Engineer: The target is a DUF1273 domain-containing protein from Eubacteriales, and the binder is a 76-residue minibinder.

Target sequence: MKITCCFTGHRSISPNVKKKIEKRFENEIIHLVDQGVTTFLCGGALGFDTLAAHCVLRLKQHYPQVQLWLVLPCRNQAEGWAESDRVVYDQIKRQADRVIYTSDTYWPGCMHKRNRFLADHSYWCICYLNQPGGGTRYTVETCLQKGVRVINLADETPSRGDQ

Starting binder: MTQEEYYFLRDLAHLELVLKERGIKNPSPAMREALRLAVRIMRTDSEKEGKRAKKRIEEIAEENGIDVKDIFSVID

The two are predicted to dock like this:
């Protein structure tokens, strides 16, 4: 119940944004772990999802209760990706504690079905949303509709004292 | 109105807002029909229904001179 956090964010985030938010992102994850969160659901997409997966995998080295679960929209999500991106995707899959596929193969709604699964199975959501449209907006709104607690890294930093 | 009808209309309004921000302020009846099908794609758990809706959008776009990218990029 209160042990699960999902991630949602844009498929393209600049290196400057990654640098800016990465420390706060890790701190938000640690804060949730301190509250008893163990299970992190990641969609496995490029951009924010990849950053999130890497953050969780680093923290697993220090928090053995932490699990990374990949919730993938289809078995061929990375089809057509650049080779370097596929290598990273496969590395993340090998290190995940569980891999869930919400559809077998791509179809023109499978990403949104995966996103509903994230919202349906999470108490928390850490996101990066600064655009009015797209799958990230849809997922965040679905989370809010379902009472999921949303932490948007695009908002100004809370007053908790970490940089 | 039912809860499902409410959420469908909310999602549709969101897509219309995205089109407006891209300079498409008064979508044609054909474009509006395509947007309703796009919302169905966003909301369905059925691969068959999603594929059928995509095909219908492509037909509407061809019949009306609409660039399918204007429709599919809204839900991407």
């Amino acid at each position: 119940m209160k042990i699960t956090c999902c991630f949602t964010g844009h498929r393209s985030i600049s290196p400057n944004v990654k640098k800016k938010i990465e420390k706060r992102f890790e701190n938000e994850i640690i804060h949730l772990v301190d509250q008893g969160v163990t299970t992190f659901l990641c969609g496995g997409a490029l951009g924010f999802d990849t950053l999130a997966a890497h953050c969780v995998l680093r923290l697993k080295q220090h928090y053995p209760q932490v699990q990374l679960w990949l919730v993938l929209p289809c078995r061929n999500q990375a089809e057509g990706w650049a080779e370097s991106d596929r290598v990273v995707y496969d590395q993340i899959k090998r290190q995940a504690d569980r891999v869930i596929y919400t559809s077998d193969t791509y179809w023109p709604g499978c990403m949104h079905k995966r996103n509903r699964f994230l919202a349906d199975h999470s108490y928390w959501c850490i996101c990066y949303l600064n655009q009015p449209g797209g799958g990230t907006r849809y997922t965040v709104e679905t989370c809010l509709q379902k009472g999921v607690r949303v932490i948007n890294l695009a908002d100004e930093t809370p007053s908790r004292g970490d940089q | 109105m039912t809860q499902e009808e409410y959420y469908f209309l909310r999602d549709l309004a969101h897509l219309e807002l995205v089109l407006k921000e891209r300079g498409i302020k008064n979508p044609s009846p054909a474009m509006r029909e395509a947007l309703r099908l796009a919302v169905r794609i966003m909301r369905t758990d059925s691969e068959k229904e999603g594929k059928r809706a995509k095909k219908r959008i492509e037909e509407i776009a061809e019949e009306n001179g609409i660039d399918v990218k204007d429709i599919f990029s809204v839900i991407d």

Where do they meet?

Analyst: The site includes the target's loop residues Trp107, Pro108 and Pro132 to Gly134, along with helical residues such as His112, Arg116, Tyr138, Glu141 and Gln145. Every complex here is modelled, so structures and binding outcomes alike are predictions, not measurements.

Engineer: Binder Glu47, in helix 3, rests against target Trp107. True or false: E47K would boost affinity.

Analyst: False; predicted affinity stays level. Lys47 keeps that contact and hydrogen-bonds to target Thr105, apparently for little gain. The starting design remains the running best.

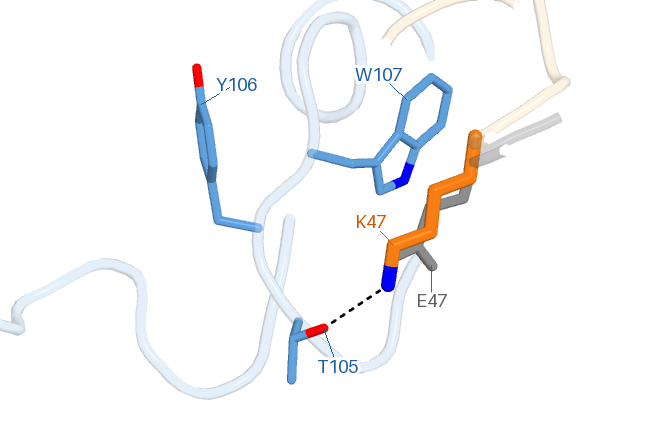
E47K beside target Thr105, Tyr106 and Trp107, with the old side chain gray, the new one orange and target residues blue. In every panel, a dashed line is a polar contact in that particular model; the description keeps to bonds found in a majority of the models.

Engineer: Binder Arg43, in helix 2, hydrogen-bonds through its backbone to target Arg116. Before I order R43Q, does it hurt binding?

Analyst: Yes, predicted binding suffers. Gln43 keeps the backbone bond, so the lost positive charge may be what matters.

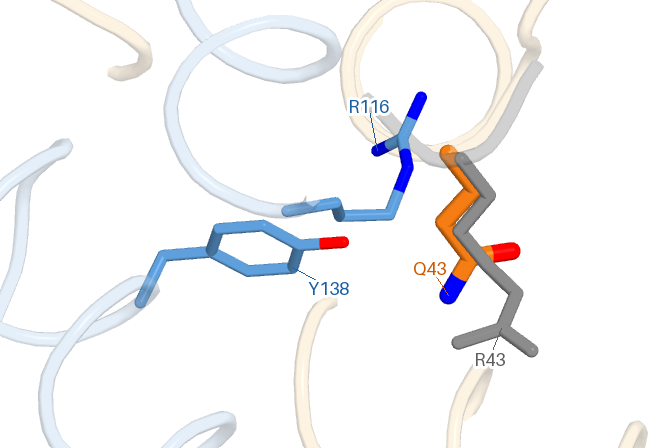
R43Q with target Arg116 and Tyr138.

Engineer: Binder Lys54, in helix 3, lies against target Pro108. Does the K54I variant hold on as well?

Analyst: No, it is predicted to hold less well. Ile54 still meets Pro108, though binder His14 loses contact with target Arg137. A branched hydrophobic residue may fit here less comfortably than flexible lysine.

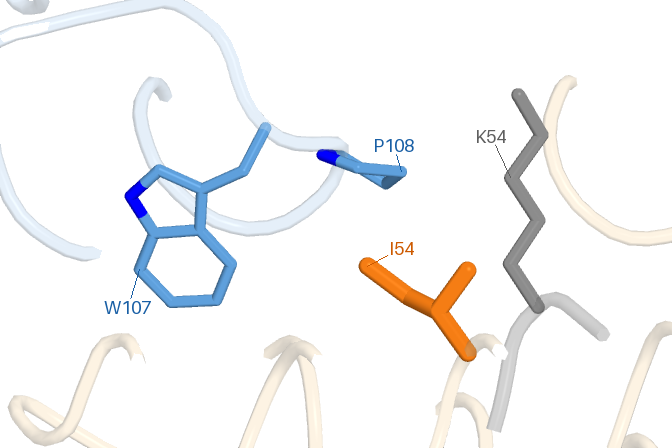
K54I with target Trp107 and Pro108.

Engineer: Binder Ile41, in helix 2, also touches target Pro108. Could I41W give a tighter hold?

Analyst: No, the predicted hold is far looser. No reliable bound arrangement emerges, possibly because tryptophan is too bulky for the space.

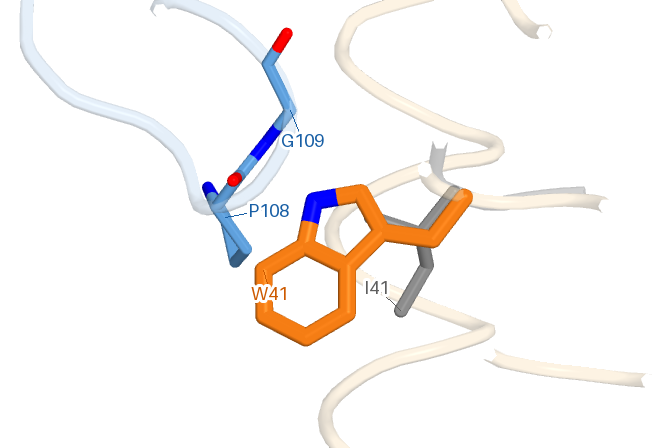
I41W with target Pro108 and Gly109.

Engineer: Binder Ser46, in the loop after helix 2, grazes target Trp107. Does S46F favour binding or disfavour it?

Analyst: Neither, the predictions suggest, so Ser46 stays. Phe46 hardly reaches Trp107 either, and its ring seems to find no useful stacking.

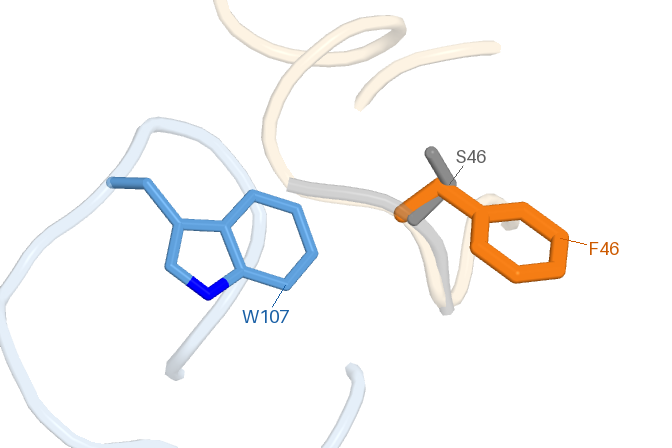
S46F with target Trp107.

Engineer: Binder Arg10, in helix 1, only brushes target Glu141 and Gln145. Good or bad for binding: R10Q?

Analyst: Good, by prediction, and it joins the running best. Gln10 makes only faint contact with Gln145, so the contacts don't explain the gain.

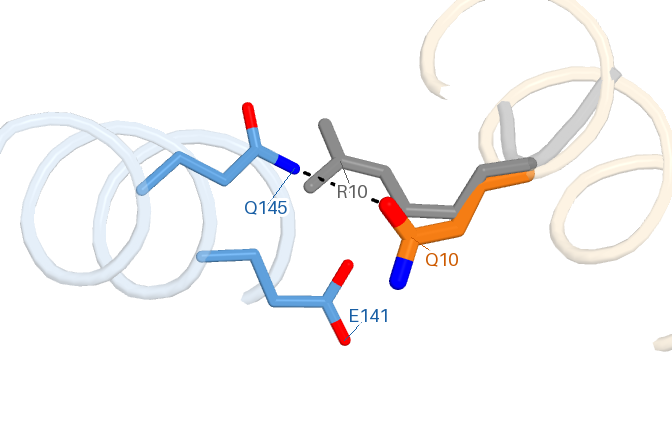
R10Q with target Glu141 and Gln145.

Engineer: Back to binder Glu47, against target Trp107. True or false: E47I would raise affinity.

Analyst: False; predicted affinity goes down, although Ile47 still touches the ring. Since lysine is tolerated, this position may prefer a long, flexible side chain with a polar tip of either charge.

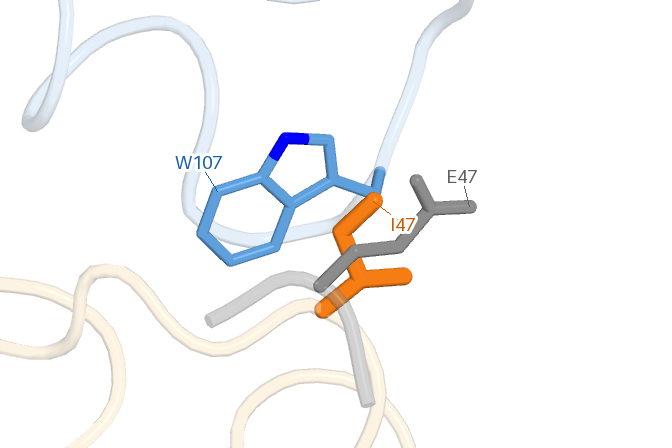
E47I with target Trp107.

Engineer: Binder Asp45, in the loop, forms a salt bridge with target Arg116. Before D45Q goes on the order sheet, does it hurt?

Analyst: Yes, predicted binding suffers badly. Gln45 merely skims target Trp107, Lys113 and Arg116. A neutral amide cannot replace the charge pairing, which is the likely cause.

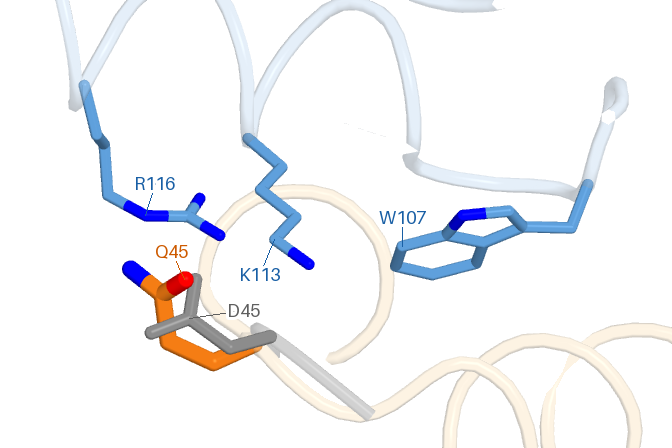
D45Q with target Trp107, Lys113 and Arg116.

Engineer: Next door, binder Thr44 leans on target Trp107 while its backbone hydrogen-bonds to target Arg116. Does T44N hold on as well as before?

Analyst: No, far less well in the model. Asn44 retains the backbone bond but loses Trp107, suggesting that threonine's methyl-bearing branch is important against that ring.

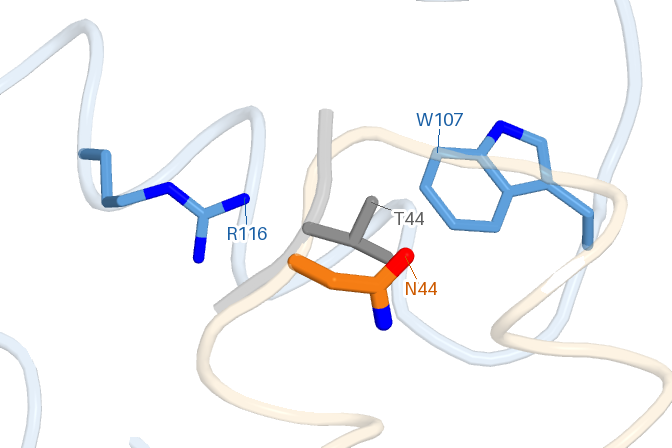
T44N with target Trp107 and Arg116.

Engineer: Binder Val18, in helix 1, scarcely reaches target Gly133. Could V18A tighten the hold?

Analyst: Yes, a tighter hold is predicted, and the running best becomes R10Q/V18A. Binder Ala18 and Glu21 settle against target Pro132, binder Lys51 meets target Pro108, and the backbone of binder Met42 hydrogen-bonds to target Tyr138. A smaller side chain probably lets the helix sit closer to the target loop.

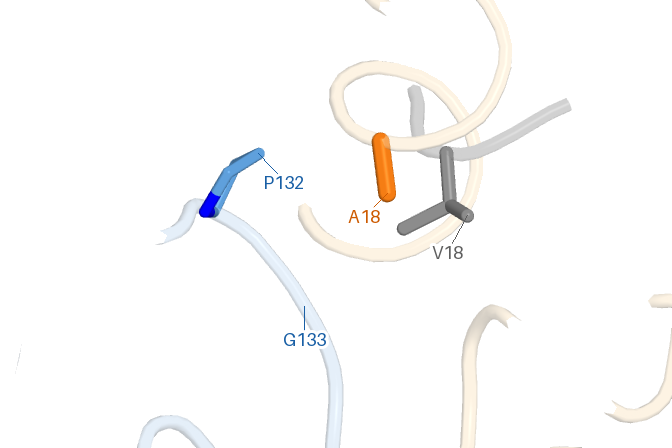
V18A with target Pro132 and Gly133.

Engineer: Take that Glu21, in binder helix 1 against target Pro132. Does E21D favour binding or disfavour it?

Analyst: Neither, as modelled, so Glu21 stays. Asp21 has the same charge and still reaches the proline, so the extra length seems dispensable.

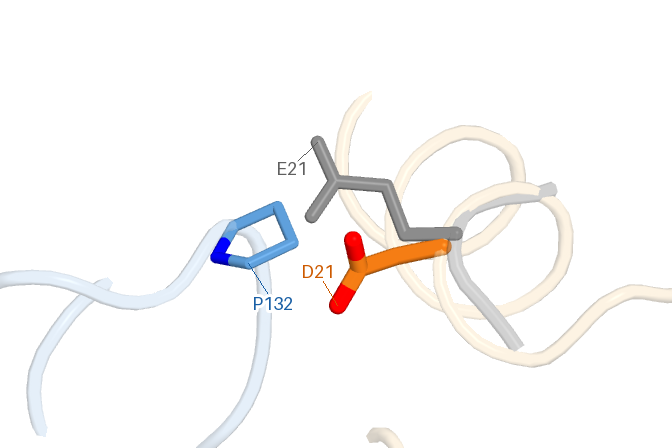
E21D with target Pro132.

Engineer: In the running best, binder Arg43 only grazes target Arg116 and Tyr138. Is R43M good or bad for binding?

Analyst: Very bad, the predictions say. Met43 grazes the same pair, so contacts offer no explanation. Both glutamine and methionine remove a positive charge, which might support the binder's own structure.

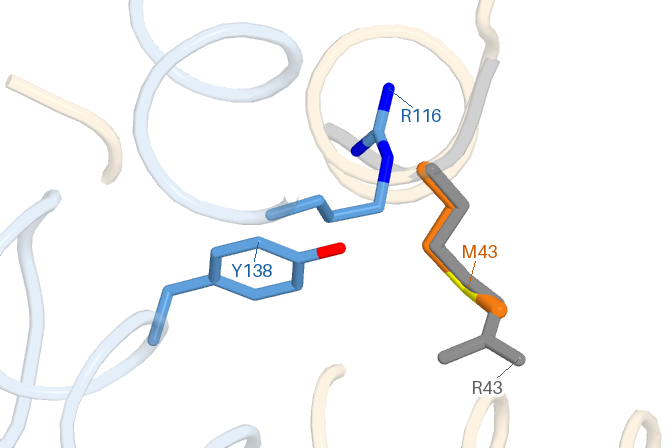
R43M with target Arg116 and Tyr138.

Engineer: Binder Lys51, in helix 3, rests on target Pro108. Does the K51S variant still hold on as well?

Analyst: Yes, about as well by prediction, and the running best is unchanged. Ser51 nearly loses Pro108, while binder Asp76 gains a salt bridge with target Arg11. Those changes may offset each other.

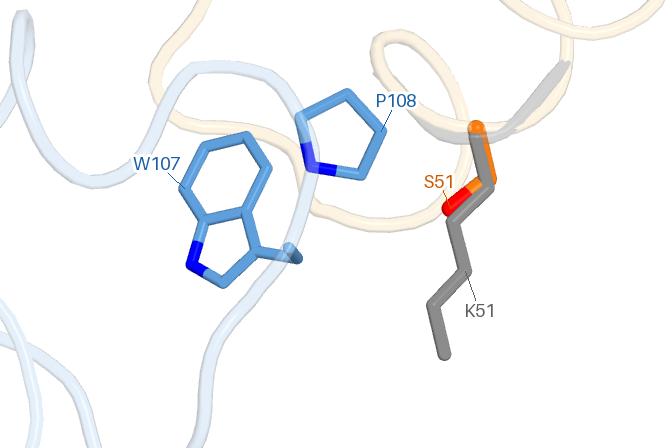
K51S with target Trp107 and Pro108.

Engineer: Binder Ala18 sits against target Pro132. True or false: A18I would boost affinity.

Analyst: False; computed affinity drops. Ile18 only brushes target Gly133, and binder Asp11, His14 and Glu21 lose contact with target Tyr138, Glu141 and Pro132, respectively. Like valine, isoleucine seems to prop helix 1 away from the target.

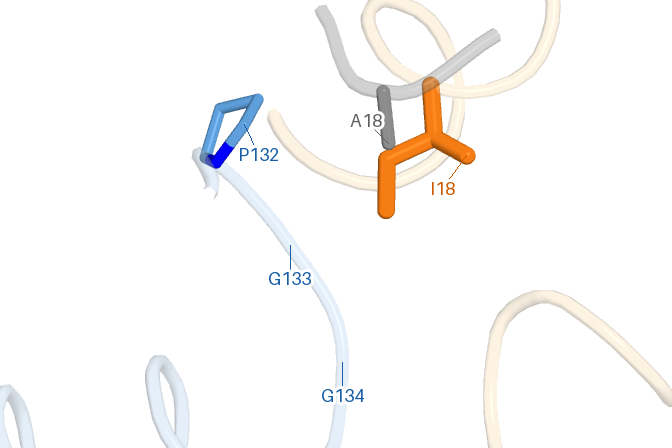
A18I with target Pro132, Gly133 and Gly134.

Engineer: Binder Gly50, in helix 3, lightly touches target Trp107 and Pro108. Before I order G50M, does it hurt binding?

Analyst: Yes, predicted binding suffers severely, and the binder has no dependable placement. Glycine may leave room for the target loop that methionine would take up.

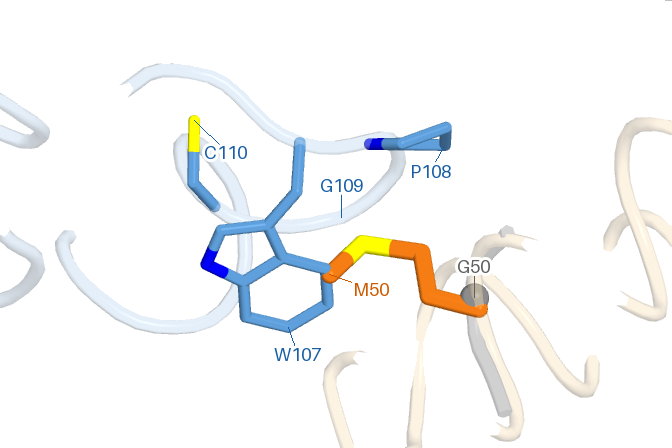
G50M laid onto the earlier design's pose, with target Trp107, Pro108, Gly109 and Cys110.

Engineer: Returning to binder Ile41, against target Pro108, does I41K hold on as well as before?

Analyst: No, it is expected to hold far less well, and how it would dock is uncertain. Lysine probably brings charge into a nonpolar contact. Together with tryptophan, it suggests that both size and hydrophobicity matter here.

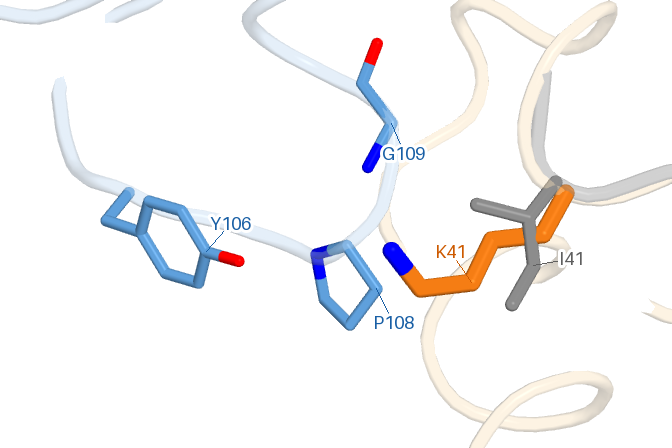
I41K laid onto the earlier design's pose, with target Tyr106, Pro108 and Gly109.

Engineer: Binder Asp45 still pairs with target Arg116. Could D45M give a tighter hold?

Analyst: No, a much looser one is predicted, with no convincing complex. Methionine, like glutamine, lacks the negative charge, which again points to the salt bridge.

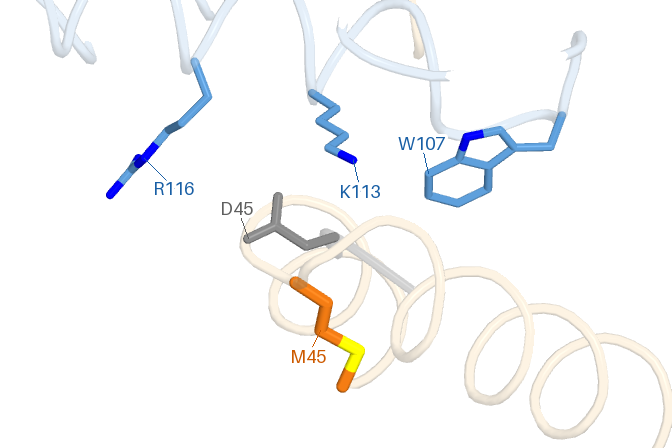
D45M with target Trp107, Lys113 and Arg116.

Engineer: Binder Asp11, in helix 1, lies against target Tyr138. Does D11N favour binding or disfavour it?

Analyst: It favours binding in the model and enters the running best. Asn11 keeps the tyrosine contact, and binder Asp76 gains a salt bridge with target Arg11. That bridge also appears with K51S without a net benefit, so the gain may owe more to having a neutral amide beside the aromatic ring.

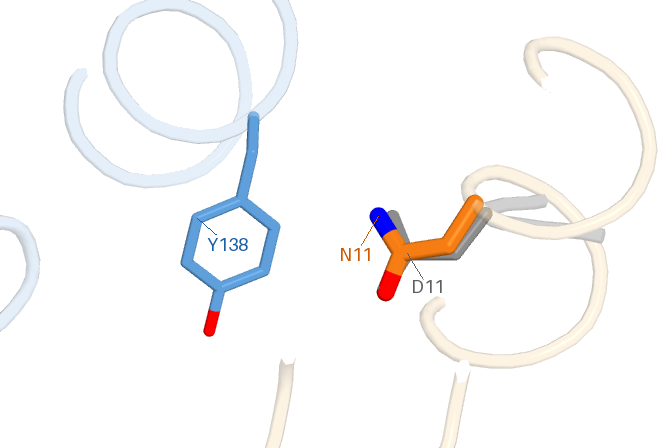
D11N with target Tyr138.

Engineer: Binder Gly50 again, just within reach of target Trp107 and Pro108. Good or bad for binding: G50Q?

Analyst: Very bad, by prediction, with no trustworthy bound arrangement. Polar glutamine fares like nonpolar methionine, so lack of space is the likely problem.

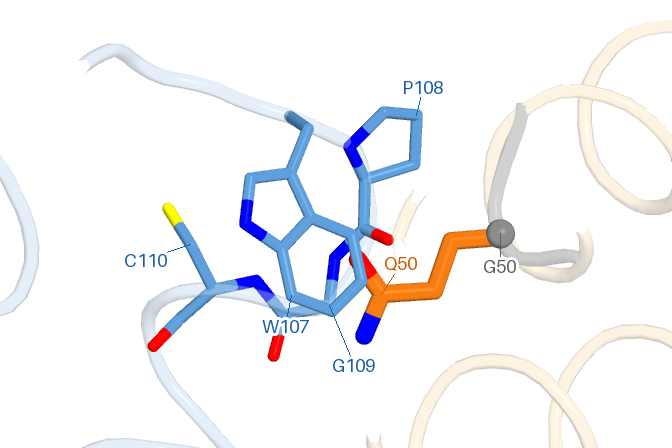
G50Q laid onto the earlier design's pose, with target Trp107, Pro108, Gly109 and Cys110.

Engineer: Which design comes out best overall?

Analyst: R10Q/D11N/V18A, which has a confidently modelled interface and is predicted to bind far better than the start.

Final binder: MTQEEYYFLQNLAHLELALKERGIKNPSPAMREALRLAVRIMRTDSEKEGKRAKKRIEEIAEENGIDVKDIFSVID

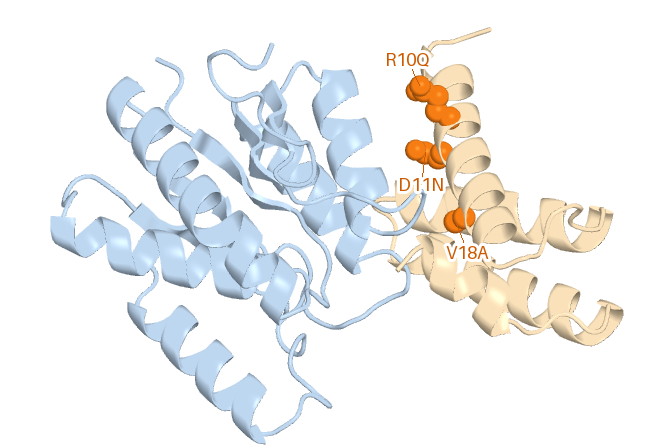
The whole final complex, with the target pale blue, the binder pale orange and the side chains of R10Q/D11N/V18A as orange spheres.

Engineer: So what does this target want from a binder?

Analyst: The predictions favour an anchor at the end of binder helix 2 and its following loop. There, hydrophobic Ile41 meets target Pro108, Thr44 lies against target Trp107, and negatively charged Asp45 pairs with target Arg116, which also hydrogen-bonds to the binder's backbone. Binder Met42 contacts target His112 and Tyr138, and the backbone of binder Val74 to Asp76 bonds to target Gly134, His112 and Gly135, though no variant tests these positions.

They also favour small residues facing the target's loops: binder Gly50 near Trp107 and Pro108, and binder Ala18 at Pro132. Neutral amides are preferred to the original charges at binder positions 10 and 11, while binder Arg43 and Lys54 are worth keeping. Positions 21, 46 and 51 tolerate the substitutions tried, and 47 accepts either charge but does worse with isoleucine.

Above all, the predictions argue against adding bulk at binder positions 18 or 50, putting a large ring or a positive charge at 41, trading Thr44 for asparagine, or neutralising Arg43 or Asp45.